# Reshaping a nanobody against a FeoA domain protein

The starting design is a nanobody directed at a FeoA domain protein from Eubacteriales. Both chains are numbered sequentially, rather than by an antibody scheme.

Target: MRSLAQLERDEKCRVERLLLAGDMKRRLMDLGFTKGTTVTCVLCGSGIKAYLVRGAVIALRNEDADKVPVSEIKN

Starting nanobody: DVQLVESGGGLVQAGGSLGLSCAASGTITNVQLYGWYRQAPGKQREMVATSNSFGLIAYADSAKGRFTISRDNAKNTVYLQMNSLKPEDTAVYYCNYITRDSSGRLRYYWGQGTQVTVSS

Predicted complex (target, then binder):
């Protein structure tokens, strides 16, 4: 199962769920990291990546992004 | 027509501190993300610290607890306070803005970089 942290630059995916807990889960859900939402990696660095989600750019550490399972976008 | 200029780099002994600044020469609007990146010789450029418009700050594991990002909106200046510096922090440090232009497209602005060298 792929995670958000495994995206390459410009790769798009769909959020499946959040395995995070507590305040970080709540914050990510409020920012649009919810099931079915399309997310694109727009900057990739070691340890941190930036994602375009619902028009906003959010940077996440790979530790947090690894807890966001994603699926491929199918035609 | 926006230019970013980093300053505050230099040579420092391990355990020391440096404060970096990144000044913008023009008006920056619709900021989505701002941050500091670094590139050591032979390595990929990595994110060190970022902050988005919703107040979510992320630090690389190598910087967490030692570096602090901040911004002075009145001066259009982003800062990186670096404490407890280590030789592995030696790199060229770049600031970056990601903005959204009037057509809704993302625009990326990078500075020229400032050298930080930490001697053992």
């Amino acid at each position: 199962m792929r995670s958000l942290a495994q995206l390459e630059r410009d790769e798009k995916c769909r959020v499946e769920r959040l395995l995070l807990a507590g305040d970080m889960k709540r914050r990510l859900m409020d920012l649009g990291f919810t099931k079915g939402t399309t997310v694109t990696c727009v900057l990739c660095g070691s340890g941190i990546k930036a994602y375009l989600v619902r028009g906003a750019v959010i940077a996440l550490r790979n530790e947090d992004a690894d807890k966001v399972p994603v699926s491929e976008i199918k035609n | 027509d926006v230019q970013l200029v980093e300053s505050g780099g230099g040579l420092v002994q391990a355990g020391g501190s440096l404060g970096l600044s990144c000044a913008a020469s023009g008006t920056i609007t619709n900021v989505q993300l701002y941050g500091w990146y670094r590139q050591a010789p032979g390595k990929q450029r990595e994110m060190v610290a970022t902050s988005n418009s919703f107040g979510l700050i992320a630090y690389a594991d190598s910087a967490k607890g030692r570096f602090t990002i901040s911004r002075d909106n009145a001066k259009n200046t982003v800062y990186l306070q670096m404490n407890s510096l280590k030789p592995e922090d030696t790199a060229v440090y770049y600031c970056n803005y990601i903005t959204r232009d009037s057509s809704g497209r993302l625009r990326y602005y990078w500075g020229q970089g400032t050298q930080v060298t930490v001697s053992s």

All structures and binding outcomes here come from computed models of the complex, not from measurements.

The nanobody lies across a largely hydrophobic set of target strands. Its Gln32, Leu33, Ile98 and Leu106 gather around target Val57, while its Met47, Ile98 and Tyr108 cover target Leu43. In CDR2, Phe54 reaches target Leu31, Ala56 and Ile58, and framework Asp61 forms a salt bridge with target Arg61. Each trial modifies the best design so far, called the template.

## Trial 1: L56R + R100W

Built from the template, the L56R + R100W variant is predicted to be a far weaker binder. In the template, binder Leu56 grazes target Arg27 and nearby hydrophobic residues, and binder Arg100 hydrogen-bonds to the backbone of target Gly55. The substitutions may bring like charges together and sacrifice that bond, but the variant has no reliable pose to confirm this.

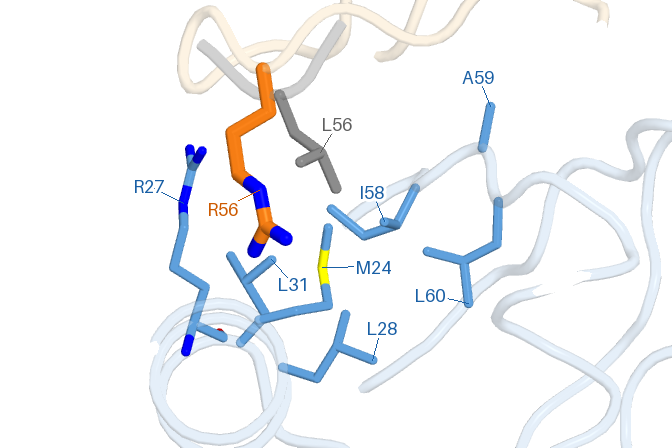
L56R overlaid on the template's pose near target Arg27 and Leu31, with the old side chain gray, the new one orange and target residues blue. Only one of the repeated predictions is pictured each time, with dashes for its possible hydrogen bonds; the text counts only contacts that most of the models share.

## Trial 2: Q32F + G55E + A58W

Put simply, Q32F + G55E + A58W makes the modelled nanobody hold the target much less tightly. Binder Gln32 originally rests on target Val57, Gly55 lies near target Arg27, and Ala58 meets target Ile48. All three replacements are larger, so crowding is plausible, although no dependable complex emerges.

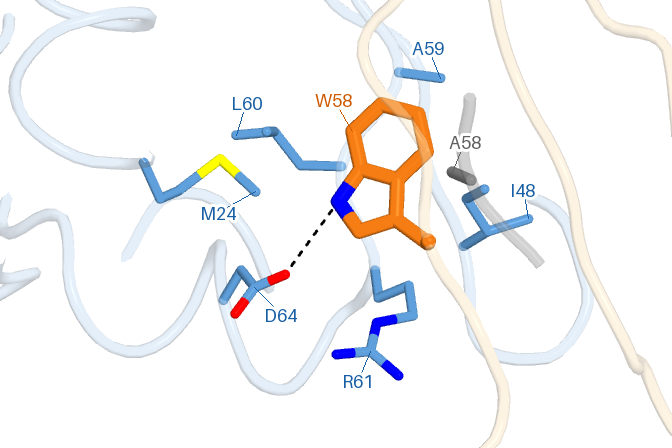
A58W among target Ile48, Ala59, Leu60 and Arg61.

## Trial 3: L33G + L106D

Swapped into the template, L33G + L106D severely impairs predicted binding. Both binder leucines cover target Val57, and Leu33 also meets target Ala59. Glycine removes a side chain and aspartate offers charge to a nonpolar surface, which may explain why the model finds no settled position.

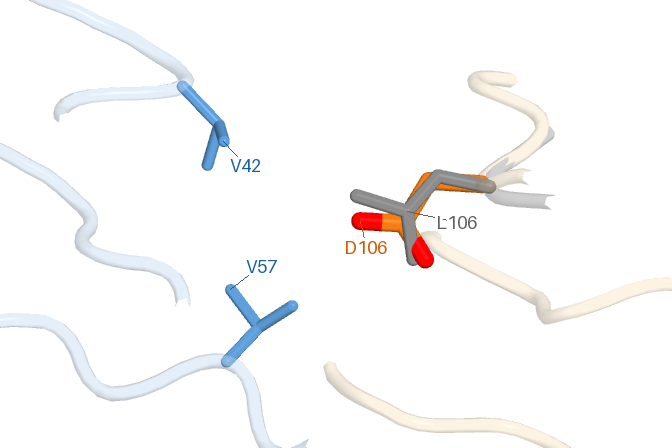
L106D overlaid on the template's pose beside target Val42 and Val57.

## Trial 4: T50I + I98L

Variant T50I + I98L is computed to be strongly affinity-lowering, and its placement is uncertain. In the template, binder Thr50 touches target Ala59, and binder Ile98 spans target Leu43 and Val57. Both replacements seem chemically suited to these nonpolar partners, so the contacts do not explain the loss.

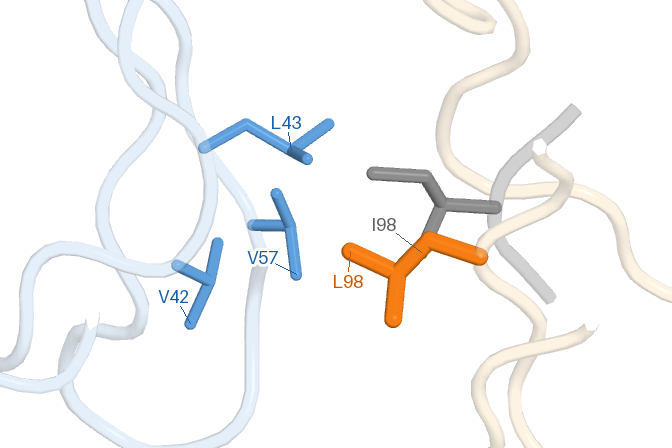
I98L beside target Val42, Leu43 and Val57.

## Trial 5: T50E + L56F

Introducing T50E + L56F is expected to lower binding sharply. Binder Glu50 could bury a charge against target Ala59, where threonine sits, and Phe56 could crowd a site that leucine only brushes. Without a trustworthy pose, both remain conjectures.

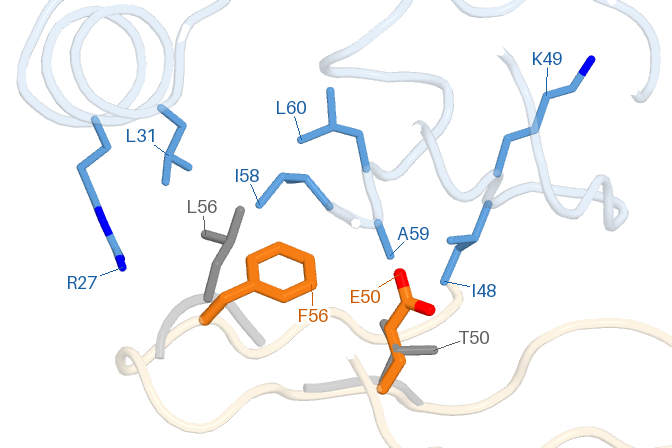
L56F and T50E overlaid on the template's pose near target Arg27, Leu31, Ile48 and Ala59.

## Trial 6: F54V + G55V + I98P

The F54V + G55V + I98P variant is modelled as much the weaker binder, with no clear docking position. It shortens the binder side chain on target Leu31 and Ile58, replaces a flexible glycine near target Arg27, and puts proline where isoleucine covers target Leu43 and Val57. Backbone strain is possible, but no single substitution can be blamed.

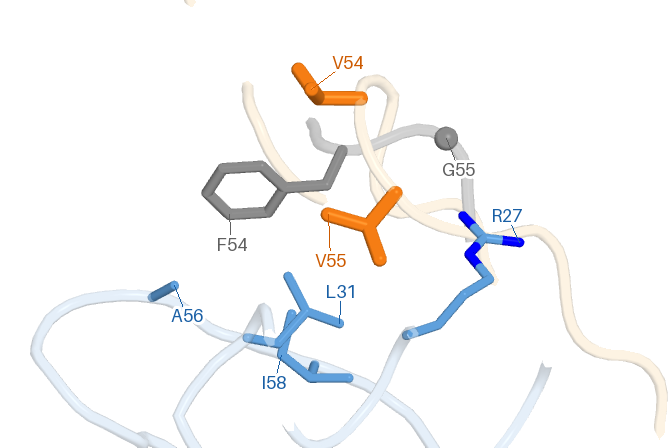
F54V and G55V overlaid on the template's pose near target Arg27, Leu31, Ala56 and Ile58.

## Trial 7: A58L + Y59I

With A58L + Y59I, the nanobody is predicted to stick more tightly, and this variant becomes the template. Binder Ala58 reaches only target Ile48, whereas Leu58 extends to Ala59, Leu60 and Arg61 as well. Binder Ile59, like the tyrosine, makes only glancing contact.

Binder Met47 and Asn52 gain hydrogen bonds to the backbone of target Cys44 and Ala59, respectively, although binder Asp61 loses its salt bridge. Fuller hydrophobic packing is a likely benefit, but the two substitutions are not separated.

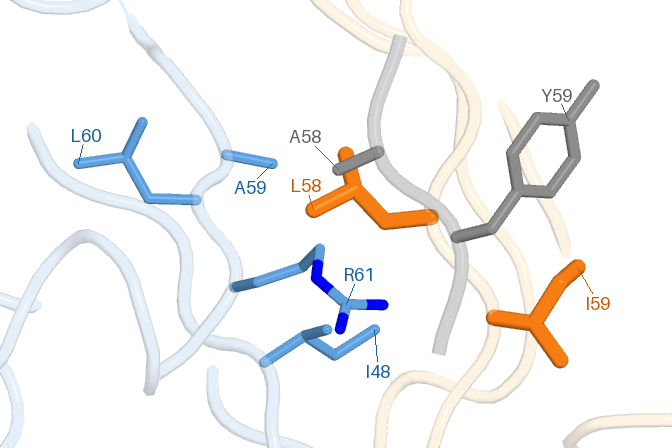
A58L and Y59I beside target Ile48, Ala59, Leu60 and Arg61.

## Trial 8: N52D

Placed in the template, N52D boosts computed binding and is carried forward. Binder Asp52 keeps asparagine's hydrogen bond to the backbone of target Ala59, while its packing shifts to target Ile58. Neighboring Ser53 gains a backbone-to-backbone hydrogen bond with target Val57, though backbone bonds to target Cys44 and Ser46 disappear. A carboxylate is a good hydrogen-bond acceptor, and here it may seat CDR2 more closely along the target strand.

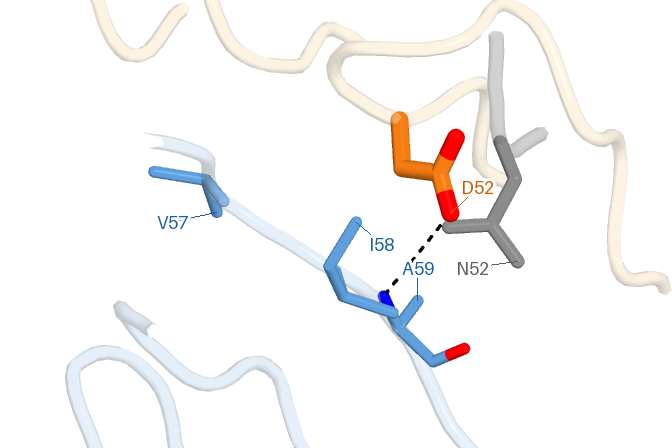
N52D beside target Val57, Ile58 and Ala59.

## Trial 9: S53V + I59Y + Y108V

The predictions mark S53V + I59Y + Y108V as heavily affinity-lowering. Binder Ser53 packs against target Ala56 and Val57 and hydrogen-bonds to the latter's backbone, whereas valine makes no stable contact. Binder Val108 gives up tyrosine's contact with target Leu43, while position 59 keeps a backbone hydrogen bond to target Arg61. Binder Asp52 also lets go, suggesting that this stretch of CDR2 loosens as a unit.

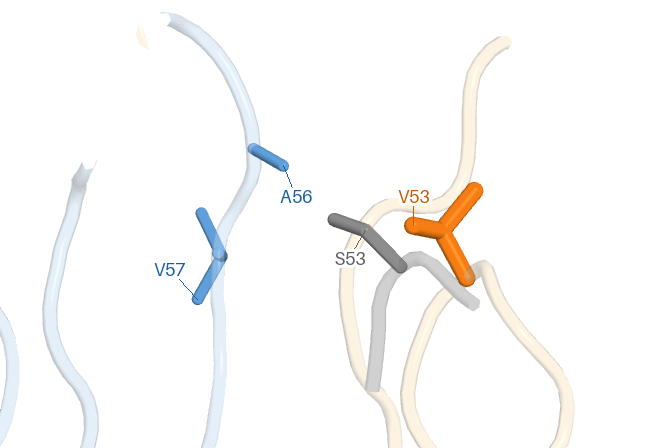
S53V beside target Ala56 and Val57.

## Trial 10: L58A + I59Y + I98L

Introducing L58A + I59Y + I98L lowers predicted binding. Back at alanine, binder position 58 only skims target Ile48 and loses Ala59 and Leu60, while Tyr59 retains the backbone bond. Binder Leu98 keeps target Val57 but trades Leu43 for Val42. The result fits a benefit from leucine at 58 without isolating it.

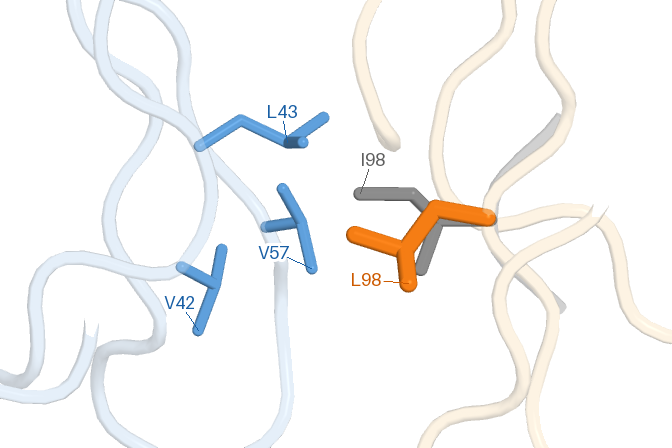
I98L near target Val42, Leu43 and Val57.

## Trial 11: L33G + L58R + L106I

Derived from the same template, L33G + L58R + L106I is expected to bind far more weakly and yields no convincing pose. Binder Leu33 and Leu106 both cover target Val57, and glycine again strips away part of that cover. Binder Arg58 would also bring positive charge to leucine's hydrophobic site, close to target Arg61.

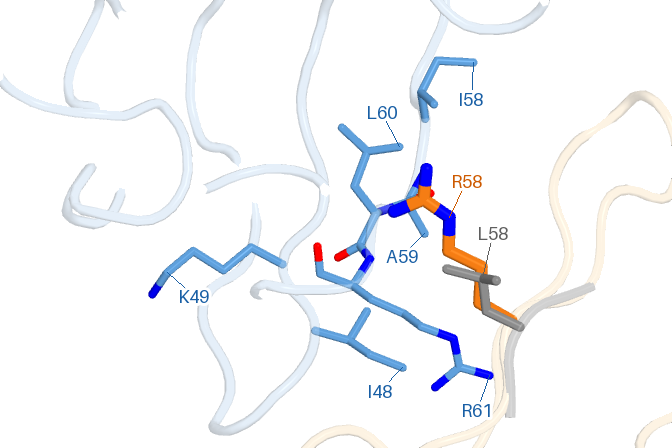
L58R overlaid on the template's pose near target Ile48, Ala59, Leu60 and Arg61.

## Trial 12: L33M + F54S + L106F

In the model, L33M + F54S + L106F makes the nanobody stick less tightly. Binder Met33 reaches beyond target Val57 to Leu43, Ala50 and Ala59, and binder Phe106 adds target Val42 and Leu52. However, binder Ser54 exchanges packing on target Leu31, Ala56 and Ile58 for a hydrogen bond to Arg27. Binder Ile98 also leaves target Val57, and Arg100 loses its bond to target Gly55. The new contacts apparently do not repay these losses.

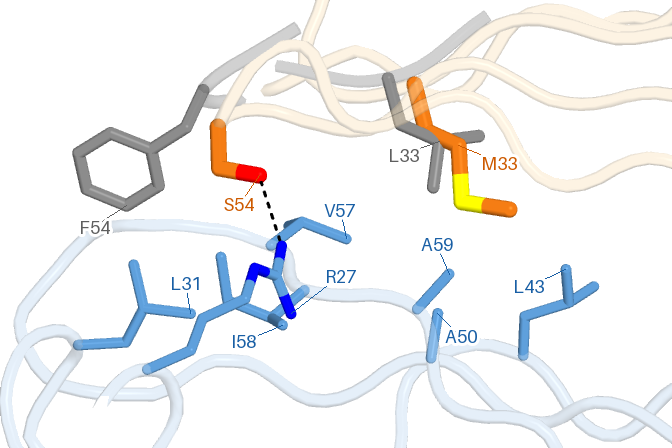
L33M and F54S with target Arg27, Leu31, Leu43, Val57 and Ile58.

## Trial 13: F54V + L56T + N96D

Swapping in F54V + L56T + N96D boosts predicted binding, giving a new template. Binder Val54 retains phenylalanine's contacts with target Leu31 and Ile58, and Thr56 hydrogen-bonds to target Arg27, which leucine merely grazes. Binder Asp96, like asparagine, scarcely meets target Leu43.

The gain may come from adding a polar bond while keeping hydrophobic cover, which Ser54 does not manage. Valine's acceptance here also suggests that the companion substitutions matter in trial 6.

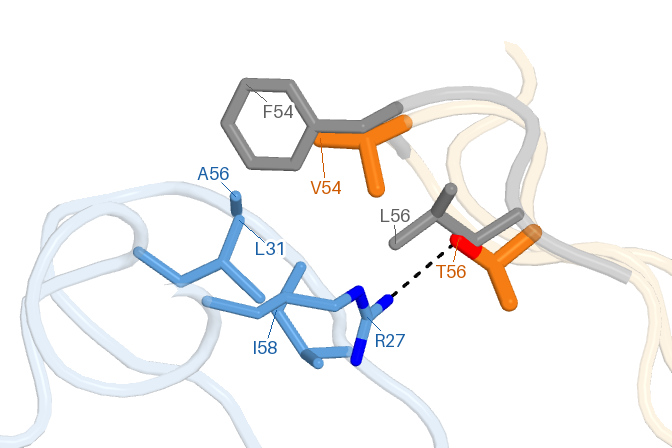
F54V and L56T beside target Arg27, Leu31, Ala56 and Ile58.

## Trial 14: I59W

Variant I59W is computed to be markedly affinity-lowering. Binder position 59 keeps its backbone hydrogen bond to target Arg61, so its own contacts do not explain the result. Elsewhere, binder Arg45 loses a backbone bond with target Ser46, and binder Ile98 leaves target Val57. The bulky ring may therefore shift the nanobody indirectly.

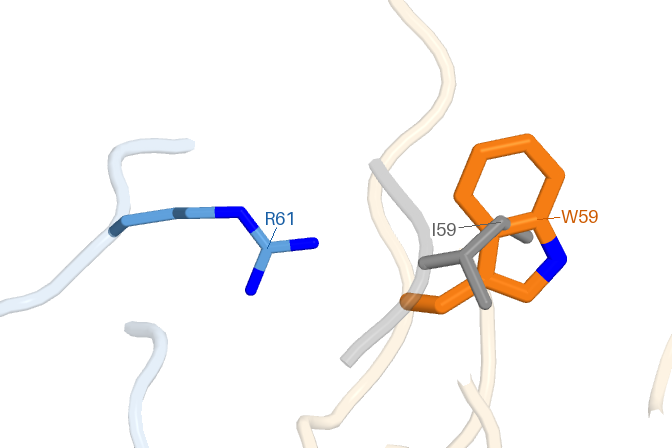
I59W beside target Arg61.

## Trial 15: D52F + L58F

Introducing D52F + L58F is predicted to reduce binding greatly, leaving the pose unresolved. Phenylalanine cannot reproduce the side-chain hydrogen bonding of binder Asp52 at target Ala59. At binder position 58, a rigid ring may fit target Ile48, Ala59 and Leu60 less well than leucine does.

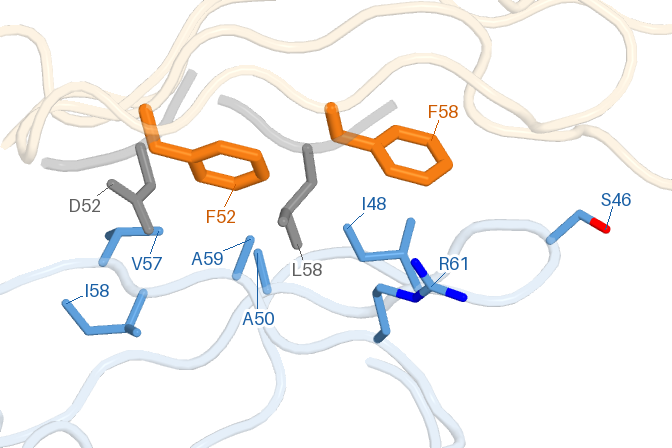
D52F and L58F near target Ile48, Val57, Ile58 and Ala59.

## Trial 16: S53V + D96N

Built from the template, S53V + D96N is modelled as the weaker binder. Binder Val53 still touches target Ala56 but loses serine's packing and hydrogen bonds at Val57. Binder position 96 remains marginal to target Leu43. The same bonds vanish in trial 9, which points toward a need for serine, although S53V is never tested alone.

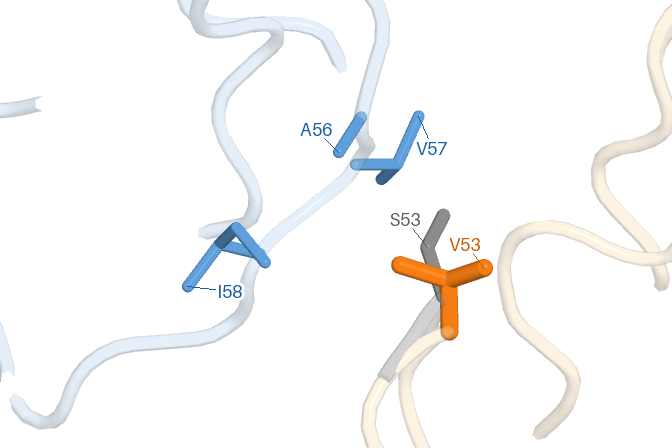
S53V beside target Ala56, Val57 and Ile58.

## The resulting design

The best design is the trial 13 variant, which carries N52D + F54V + L56T + A58L + Y59I + N96D. Its interface is modelled with confidence, and its predicted binding is far better than that of the starting nanobody.

Final nanobody: DVQLVESGGGLVQAGGSLGLSCAASGTITNVQLYGWYRQAPGKQREMVATSDSVGTILIADSAKGRFTISRDNAKNTVYLQMNSLKPEDTAVYYCDYITRDSSGRLRYYWGQGTQVTVSS

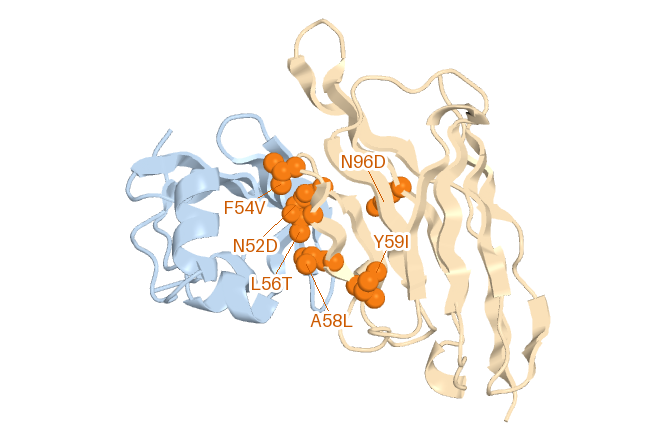
The final complex, with the target pale blue, the binder pale orange and side chains that differ from the start as orange spheres.

## What the target wants

The predictions favor hydrophobic cover over the target's strands. Binder Leu33 and Ile98 share target Leu43 and Val57, supported by Met47 and Leu106. A medium aliphatic side chain at binder position 58 suits target Ile48, Ala59 and Leu60, and a nonpolar one at 54 suits target Leu31 and Ile58.

Between these patches, the models favor small polar residues: binder Asp52 and Ser53 bond to the target backbone at Ala59 and Val57, and binder Thr56 engages target Arg27. Binder Ile59 and Arg100 add bonds to target Arg61 and Gly55.

The clearest thing to avoid is tryptophan at binder position 59. Evidence from combined substitutions also argues against aromatic rings at 52 or 58, valine at 53, glycine at 33, and charges facing the hydrophobic patches.